Side-chain replacements in an antibody Fv against a sulfur carrier protein

The target was the molybdopterin synthase sulfur carrier subunit from Alphaproteobacteria.

Target sequence: MKIFYFSWVREKVGISNEDFSLPQHVTNIEQLAKFLQSKGGGYSDAFADLSVIKAAVNREHVKLDCAISENDEVAFFPPVTGG

Starting Fv, with its heavy chain (HC) and light chain (LC) each numbered sequentially: VH: EVQLQESGPSLVKPSQTLSLTCSVTGDSIAYKFWSWIRKFPGNKLEYMGYILDEEVQYYHPSLKSRISITRDTSKNQYYLQLNSVTTEDTATYYCARPPLEYWGQGTSVTVSS VL: DIVLTQSPATLSVTPGDSVSLSCRASQSVSTNLHWYQQKSHESPRLLIKYASTLVSGIPSRFSGSGSGTDFTLSINSVETEDFGMYFCQQSSFLGDTFGGGTKLEIK

All structures and binding effects described here were predicted by computation, and none was measured.

The first candidate carried HC p.Ala30Tyr/LC p.Asn32Arg. HC Ala30, in CDR-H1, had no stable contact with the target, and LC Asn32, in CDR-L1, only grazed target Asn58, Asn71 and Glu73. The candidate was a better predicted binder than the starting Fv and became the template, the design on which further replacements were made. HC Tyr30 lay against target Val80, while LC Arg32 formed a salt bridge with target Glu73 and a hydrogen bond to the backbone of target Asn71. Both longer side chains reached new partners, so either could have supplied the gain.

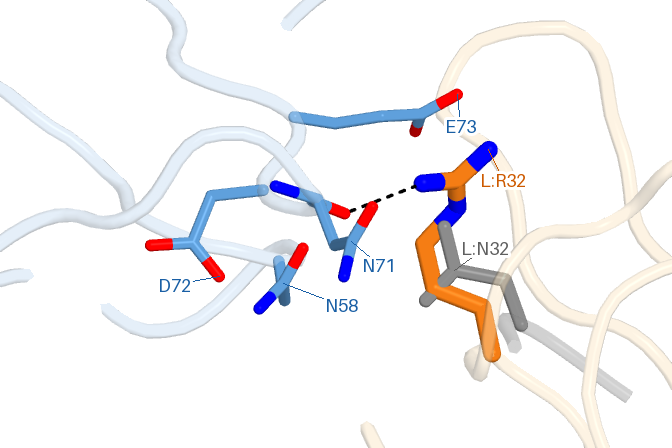
LC p.Asn32Arg with target Asn58, Asn71, Asp72 and Glu73, showing the old side chain in gray, the new one in orange and target residues in blue. Each close-up shows one of several predicted models, with close polar atoms joined by dashes; the text goes by what most predictions agree on, which may be fewer bonds.

HC p.Leu52Ile altered a CDR-H2 leucine that rested on target Phe77. Predicted affinity decreased sharply, and the template was kept. Isoleucine still touched Phe77, and LC Phe93 gained contact with target Val74, but HC Tyr31 lost target Lys54. These shifts hardly explained so large a drop. Isoleucine branches at the beta carbon, nearer the backbone than leucine does, and that shape may have suited the loop poorly.

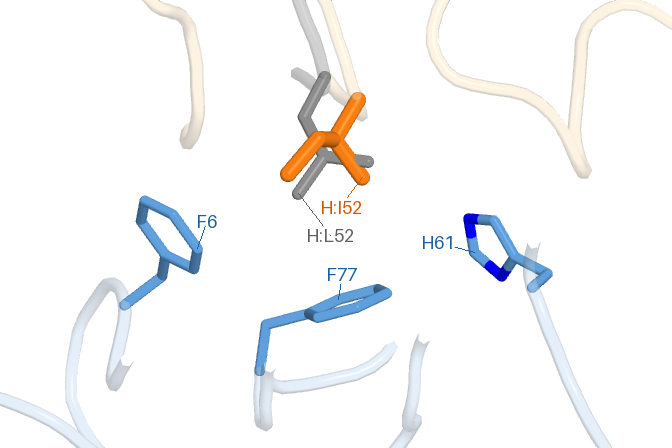
HC p.Leu52Ile with target Phe6, His61 and Phe77.

HC p.Tyr30Asp/p.Leu52Met replaced the tyrosine on target Val80 and the leucine on target Phe77. The predicted effect was about neutral, and neither replacement was adopted. HC Asp30 only brushed Val80, HC Met52 maintained the Phe77 contact, and HC Glu55 reached target Ser7. Methionine, hydrophobic and unbranched, plausibly stood in for leucine, although the two replacements could also have offset each other.

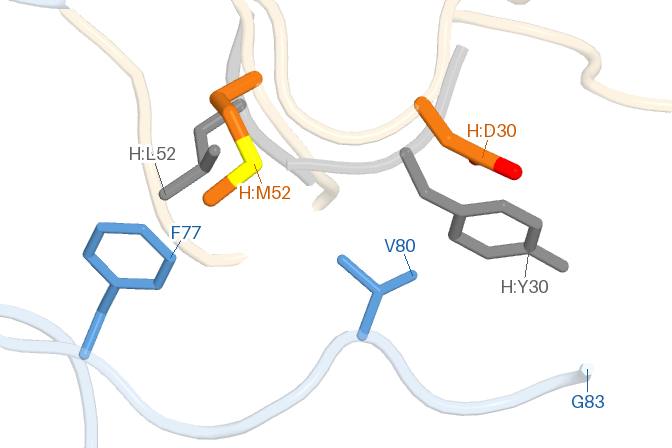
HC p.Tyr30Asp/p.Leu52Met with target Phe77, Val80 and Gly83.

HC p.Tyr30Ile changed only the tyrosine that lay against target Val80. This candidate scored about level with the template, which stayed in place. Isoleucine made no lasting target contact, so the tyrosine's packing seemed dispensable at this stage. That pointed indirectly to LC Arg32 as the source of the earlier gain.

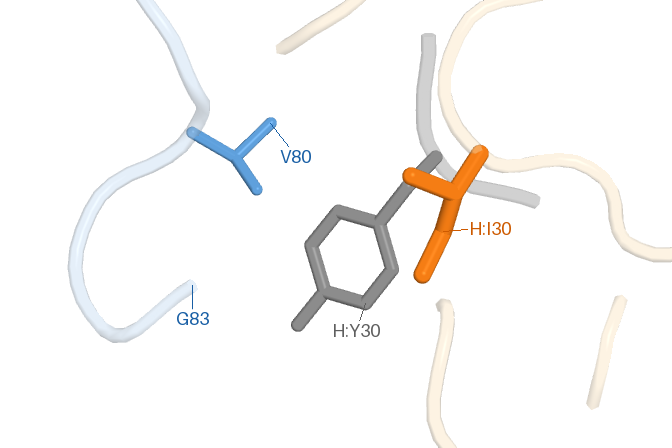
HC p.Tyr30Ile near target Val80 and Gly83.

In CDR-L1, LC p.Ser30Leu replaced a serine that touched target Asn71 and hydrogen-bonded to it. Predicted affinity was essentially unchanged, and the serine was retained. Leucine could not form the side-chain hydrogen bond but still leaned on Asn71. The bond was perhaps worth little, as is common where water can satisfy the same polar groups.

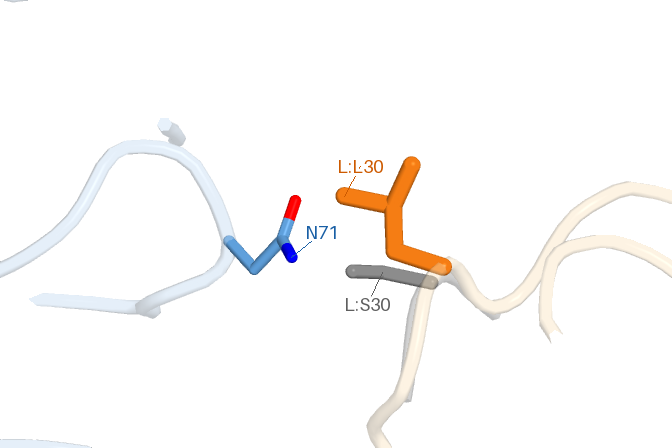
LC p.Ser30Leu beside target Asn71.

LC p.Ser91Tyr enlarged a CDR-L3 serine that had only glancing contact with target Arg59 and Glu73. The replacement was predicted to weaken binding and was dropped. The tyrosine settled against target Asn58, and HC Tyr50 came into contact with Arg59. The added contacts did not account for the loss, but a bulky ring may have been hard to accommodate so close to this target loop.

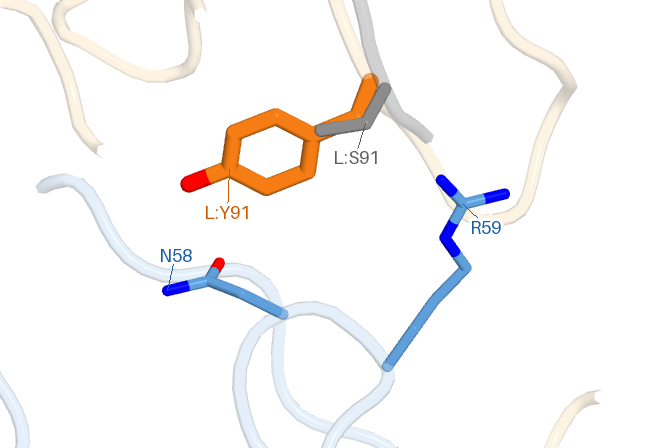
LC p.Ser91Tyr with target Asn58 and Arg59.

HC p.Pro98Asp placed an acid in CDR-H3, where the proline sat against target Arg59. The candidate was about as good a predicted binder as the template and did not displace it. HC Asp98 kept the packing and added a salt bridge to Arg59. That arginine also gained a hydrogen bond with the LC Ser92 backbone but lost one with framework residue HC Tyr47. It appeared to have traded partners with little net benefit.

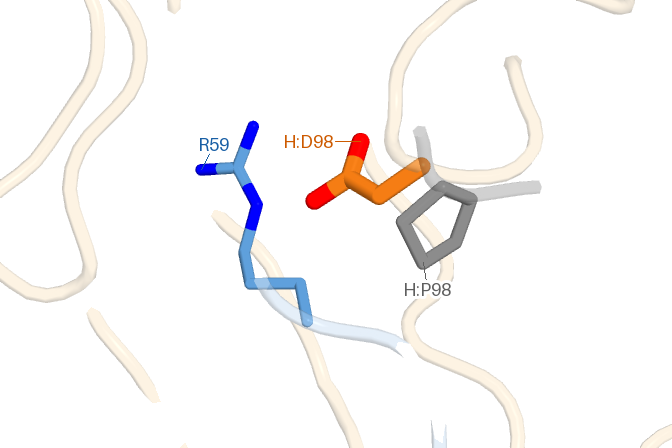
HC p.Pro98Asp beside target Arg59.

LC p.Ser92Gln lengthened a CDR-L3 residue that hydrogen-bonded to target Glu73. The predicted effect was strongly negative, leaving the template as it was. The complex could not be modelled with confidence, so no new contacts could be assigned. Glutamine can also donate hydrogen bonds, but it may have been too long for a spacing that suited serine.

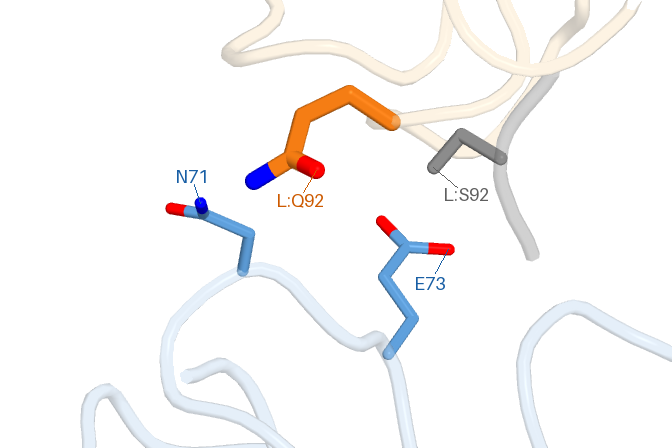
LC p.Ser92Gln laid onto the template's pose, with target Asn71 and Glu73.

LC p.Asp96Arg reversed the charge of the CDR-L3 aspartate that formed a salt bridge with target Arg59. The candidate scored far below the template and was discarded. No reliable binding arrangement emerged. The likely cause was electrostatic, since the replacement removed the countercharge of Arg59 and put a second positive group in its place.

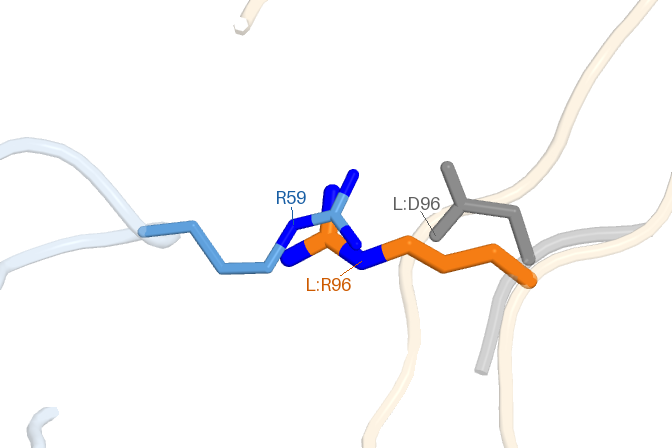
LC p.Asp96Arg overlaid on the template's pose, with target Arg59.

HC p.Phe33Arg/LC p.Phe93Tyr changed two aromatic residues. HC Phe33, in CDR-H1, contacted target Phe6, Ala56 and Arg59. LC Phe93, in CDR-L3, nestled among target Phe4, Phe6, Arg59, Glu73 and Ala75, with its backbone hydrogen-bonded to Glu73. The candidate was a much poorer predicted binder, and both phenylalanines stayed. Its placement on the target was uncertain. A positive charge near Arg59 or a hydroxyl in a largely nonpolar patch could each have been costly, and their effects could not be separated.

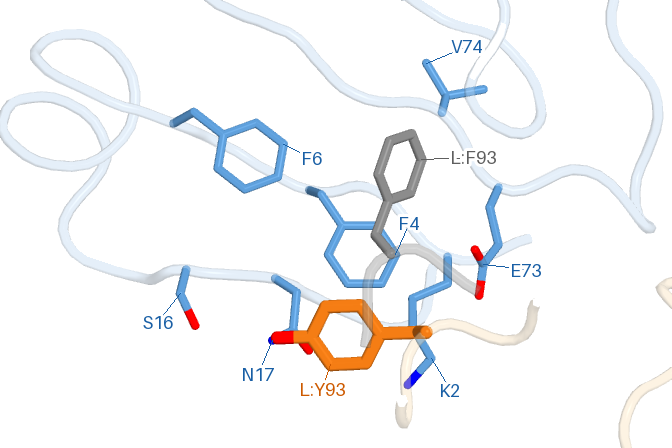
LC p.Phe93Tyr laid onto the template's pose, with target residues including Phe4, Phe6, Glu73 and Val74.

HC p.Leu52Val/LC p.Ser91Gln shortened the leucine on target Phe77 and extended the serine that skimmed target Arg59 and Glu73. The pair was predicted to weaken binding greatly and was not carried forward. HC Val52 lost Phe77 and only grazed target His61, while LC Gln91 touched Arg59 and hydrogen-bonded to the backbone of target Asn58. HC Tyr31 lost both its contact with target Lys54 and its hydrogen bond to the target Val80 backbone. Either replacement could have been responsible, since beta branching at HC 52 and bulk at LC 91 had each been unfavorable alone.

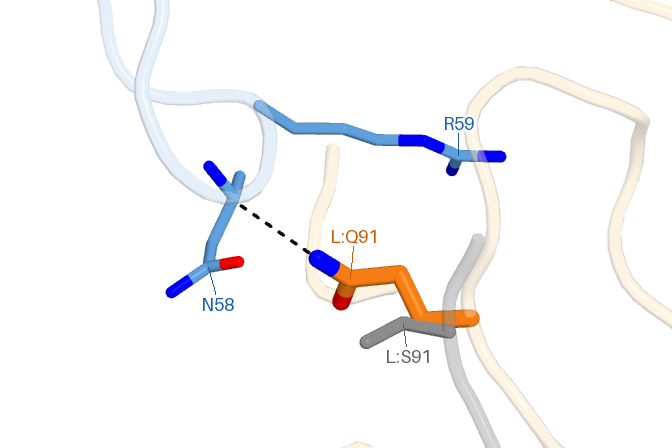
LC p.Ser91Gln with target Asn58 and Arg59.

HC p.Asp53Ser replaced a CDR-H2 aspartate that had no persistent target contact in the template. Predicted affinity increased, and this candidate became the template. HC Ser53 and HC Leu52 both met target Val80, HC Tyr30 reached target Gly82, and HC Tyr50 touched target Arg59. In exchange, HC Tyr31 lost target Lys54 and Pro79, and LC Ser30 lost its hydrogen bond to target Asn71. A small neutral residue probably sat more easily against nonpolar Val80 than a carboxylate, which is costly to strip of water.

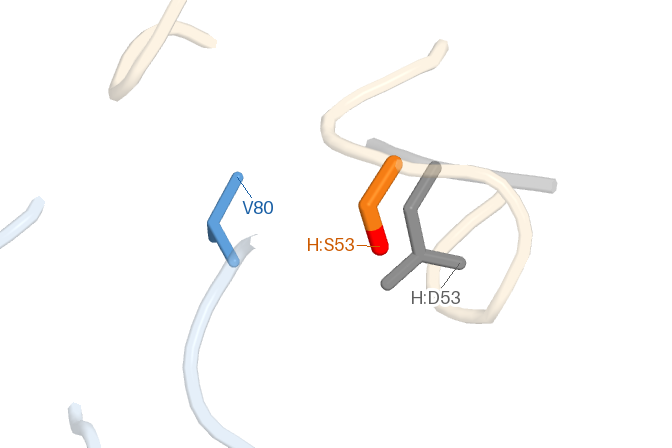
HC p.Asp53Ser beside target Val80.

HC p.Tyr31Thr/p.Leu52Thr replaced the CDR-H1 tyrosine resting on target His61 and the leucine that now spanned target Phe77 and Val80. The predicted effect was negative, and the template was unchanged. The HC Thr31 backbone hydrogen-bonded to His61, which HC Phe33 also touched, but HC Thr52 lost both hydrophobic partners. Hydrogen bonds from HC Arg71 and HC Thr73 to the target backbone at Thr81 and Gly83 also disappeared. Another short, beta-branched residue at HC 52 was a plausible cause, though it was not tested alone.

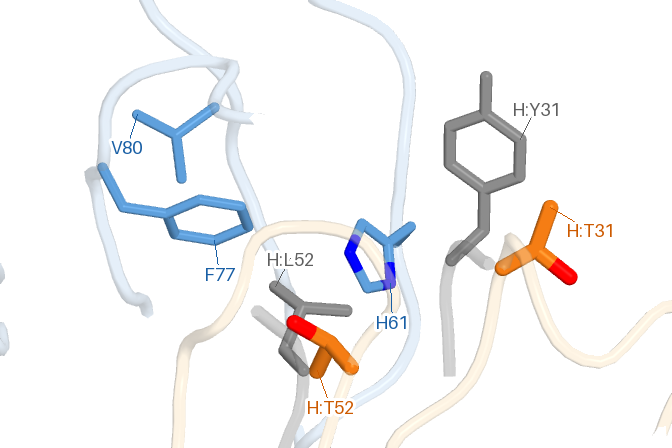
HC p.Tyr31Thr/p.Leu52Thr with target His61, Phe77 and Val80.

HC p.Tyr50Glu put an acid in place of a CDR-H2 ring that lay against target Arg59. The candidate scored below the template and was set aside. Glutamate formed a salt bridge with Arg59, which also gained contacts with HC Pro98 and the LC Ser92 backbone. However, HC Tyr47 lost its hydrogen bond to Arg59, HC Thr73 lost its bond to target Gly83, and LC Phe93 left target Ala56. As at HC 98, an extra acid seemed to rearrange the partners of an arginine that was already well satisfied.

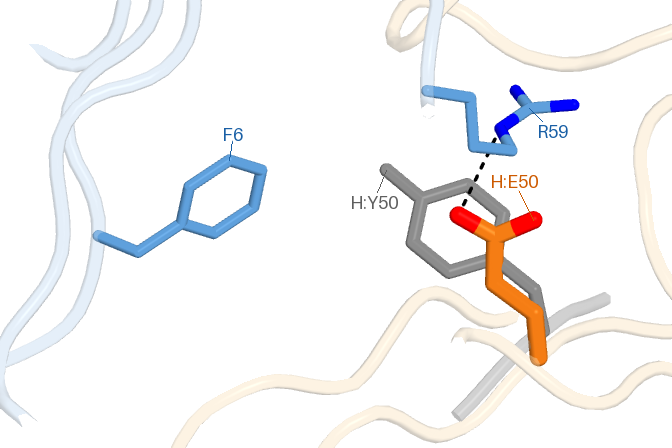
HC p.Tyr50Glu with target Phe6 and Arg59.

HC p.Tyr30Phe/LC p.Ser91Asp removed the hydroxyl from the ring on target Val80 and Gly82, and added a charge where serine lightly touched target Arg59 and Glu73. This was a poorer predicted binder, so the template stood. HC Phe30 kept both contacts and added target Gly83, while the backbones of LC Asp91 and LC Ser92 hydrogen-bonded to Arg59. HC Tyr47 again lost Arg59, and LC Phe93 lost target Ala56 and Val74. The resemblance to the previous candidate made the aspartate the likelier cause, without proving it.

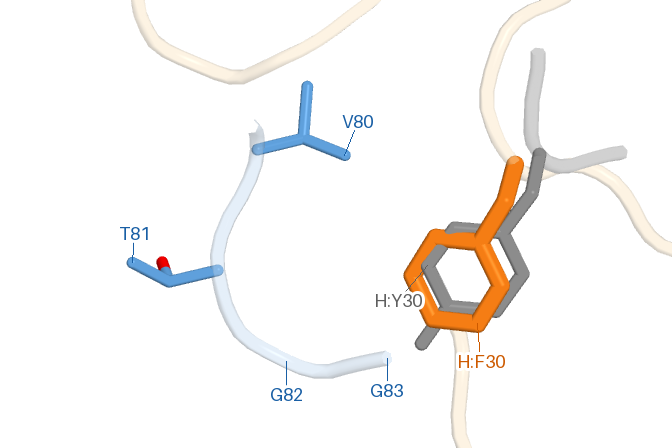
HC p.Tyr30Phe with target Val80, Thr81, Gly82 and Gly83.

HC p.Leu52Trp/LC p.Phe93Lys changed the leucine on target Phe77 and Val80, together with the phenylalanine surrounded by target Phe4, Phe6, Ala56, Arg59, Glu73, Val74 and Ala75. Predicted affinity decreased steeply, and neither replacement was kept. The modelled complex was too uncertain to interpret. Lysine may have brought a charge into a hydrophobic patch beside Arg59, tryptophan may have been too large, or both.

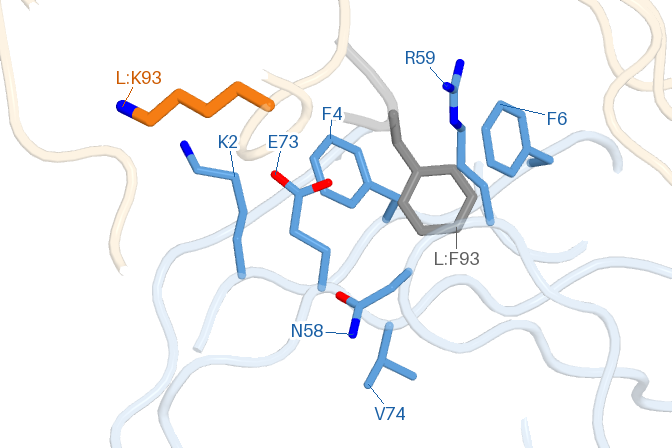
LC p.Phe93Lys overlaid on the template's pose, with target residues including Phe4, Phe6, Arg59 and Glu73.

HC p.Tyr31Leu exchanged the CDR-H1 ring on target His61 for a smaller aliphatic side chain. It was predicted to strengthen binding greatly, and the candidate became the template. Leucine touched both His61 and target Val80. HC Tyr30 reached target Gly83, the HC Pro98 backbone hydrogen-bonded to target Arg59, and LC Ser30 regained its bond to target Asn71, although HC Thr73 lost its bond to Gly83. Leucine probably fitted between His61 and Val80 more snugly than tyrosine, letting neighboring loops settle.

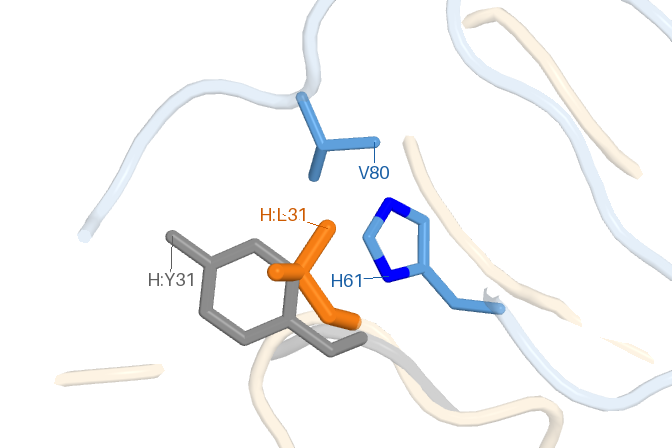
HC p.Tyr31Leu with target His61 and Val80.

The best design overall combined HC p.Ala30Tyr/p.Tyr31Leu/p.Asp53Ser with LC p.Asn32Arg. It was a far better predicted binder than the starting Fv, and its interface was modelled with confidence.

Final sequence: VH: EVQLQESGPSLVKPSQTLSLTCSVTGDSIYLKFWSWIRKFPGNKLEYMGYILSEEVQYYHPSLKSRISITRDTSKNQYYLQLNSVTTEDTATYYCARPPLEYWGQGTSVTVSS VL: DIVLTQSPATLSVTPGDSVSLSCRASQSVSTRLHWYQQKSHESPRLLIKYASTLVSGIPSRFSGSGSGTDFTLSINSVETEDFGMYFCQQSSFLGDTFGGGTKLEIK

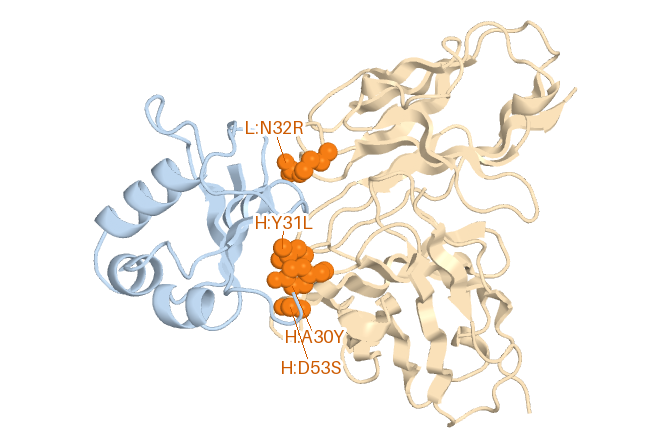
The whole final complex, with the target in pale blue, the binder in pale orange and side chains that differ from the start as orange spheres.

Taken together, the predictions favored hydrophobic cover for two parts of the target. LC Phe93, LC Leu94, HC Phe33 and HC Val56 covered the strand surface around target Phe4, Phe6, Ala56 and Ala75, although the two binder phenylalanines were only ever replaced alongside another residue. Around target His61, Phe77 and Val80, the preferred residues were leucine at HC 31 and HC 52 and a small neutral serine at HC 53. Methionine appeared tolerable at HC 52, whereas every candidate with a beta-branched residue there scored below its template.

Among polar contacts, the predictions favored keeping LC Asp96, HC Tyr47 and HC Tyr50 around target Arg59, and meeting target Glu73 with the short LC Ser92 and, probably, a positive LC Arg32. HC 30 and LC 30 were comparatively forgiving. The changes to avoid were charge reversal at LC 96, larger side chains at LC 91 or LC 92 and, less certainly, more polar residues at HC 33 or LC 93. Extra acids near Arg59 brought no predicted gain, even when they formed a new salt bridge.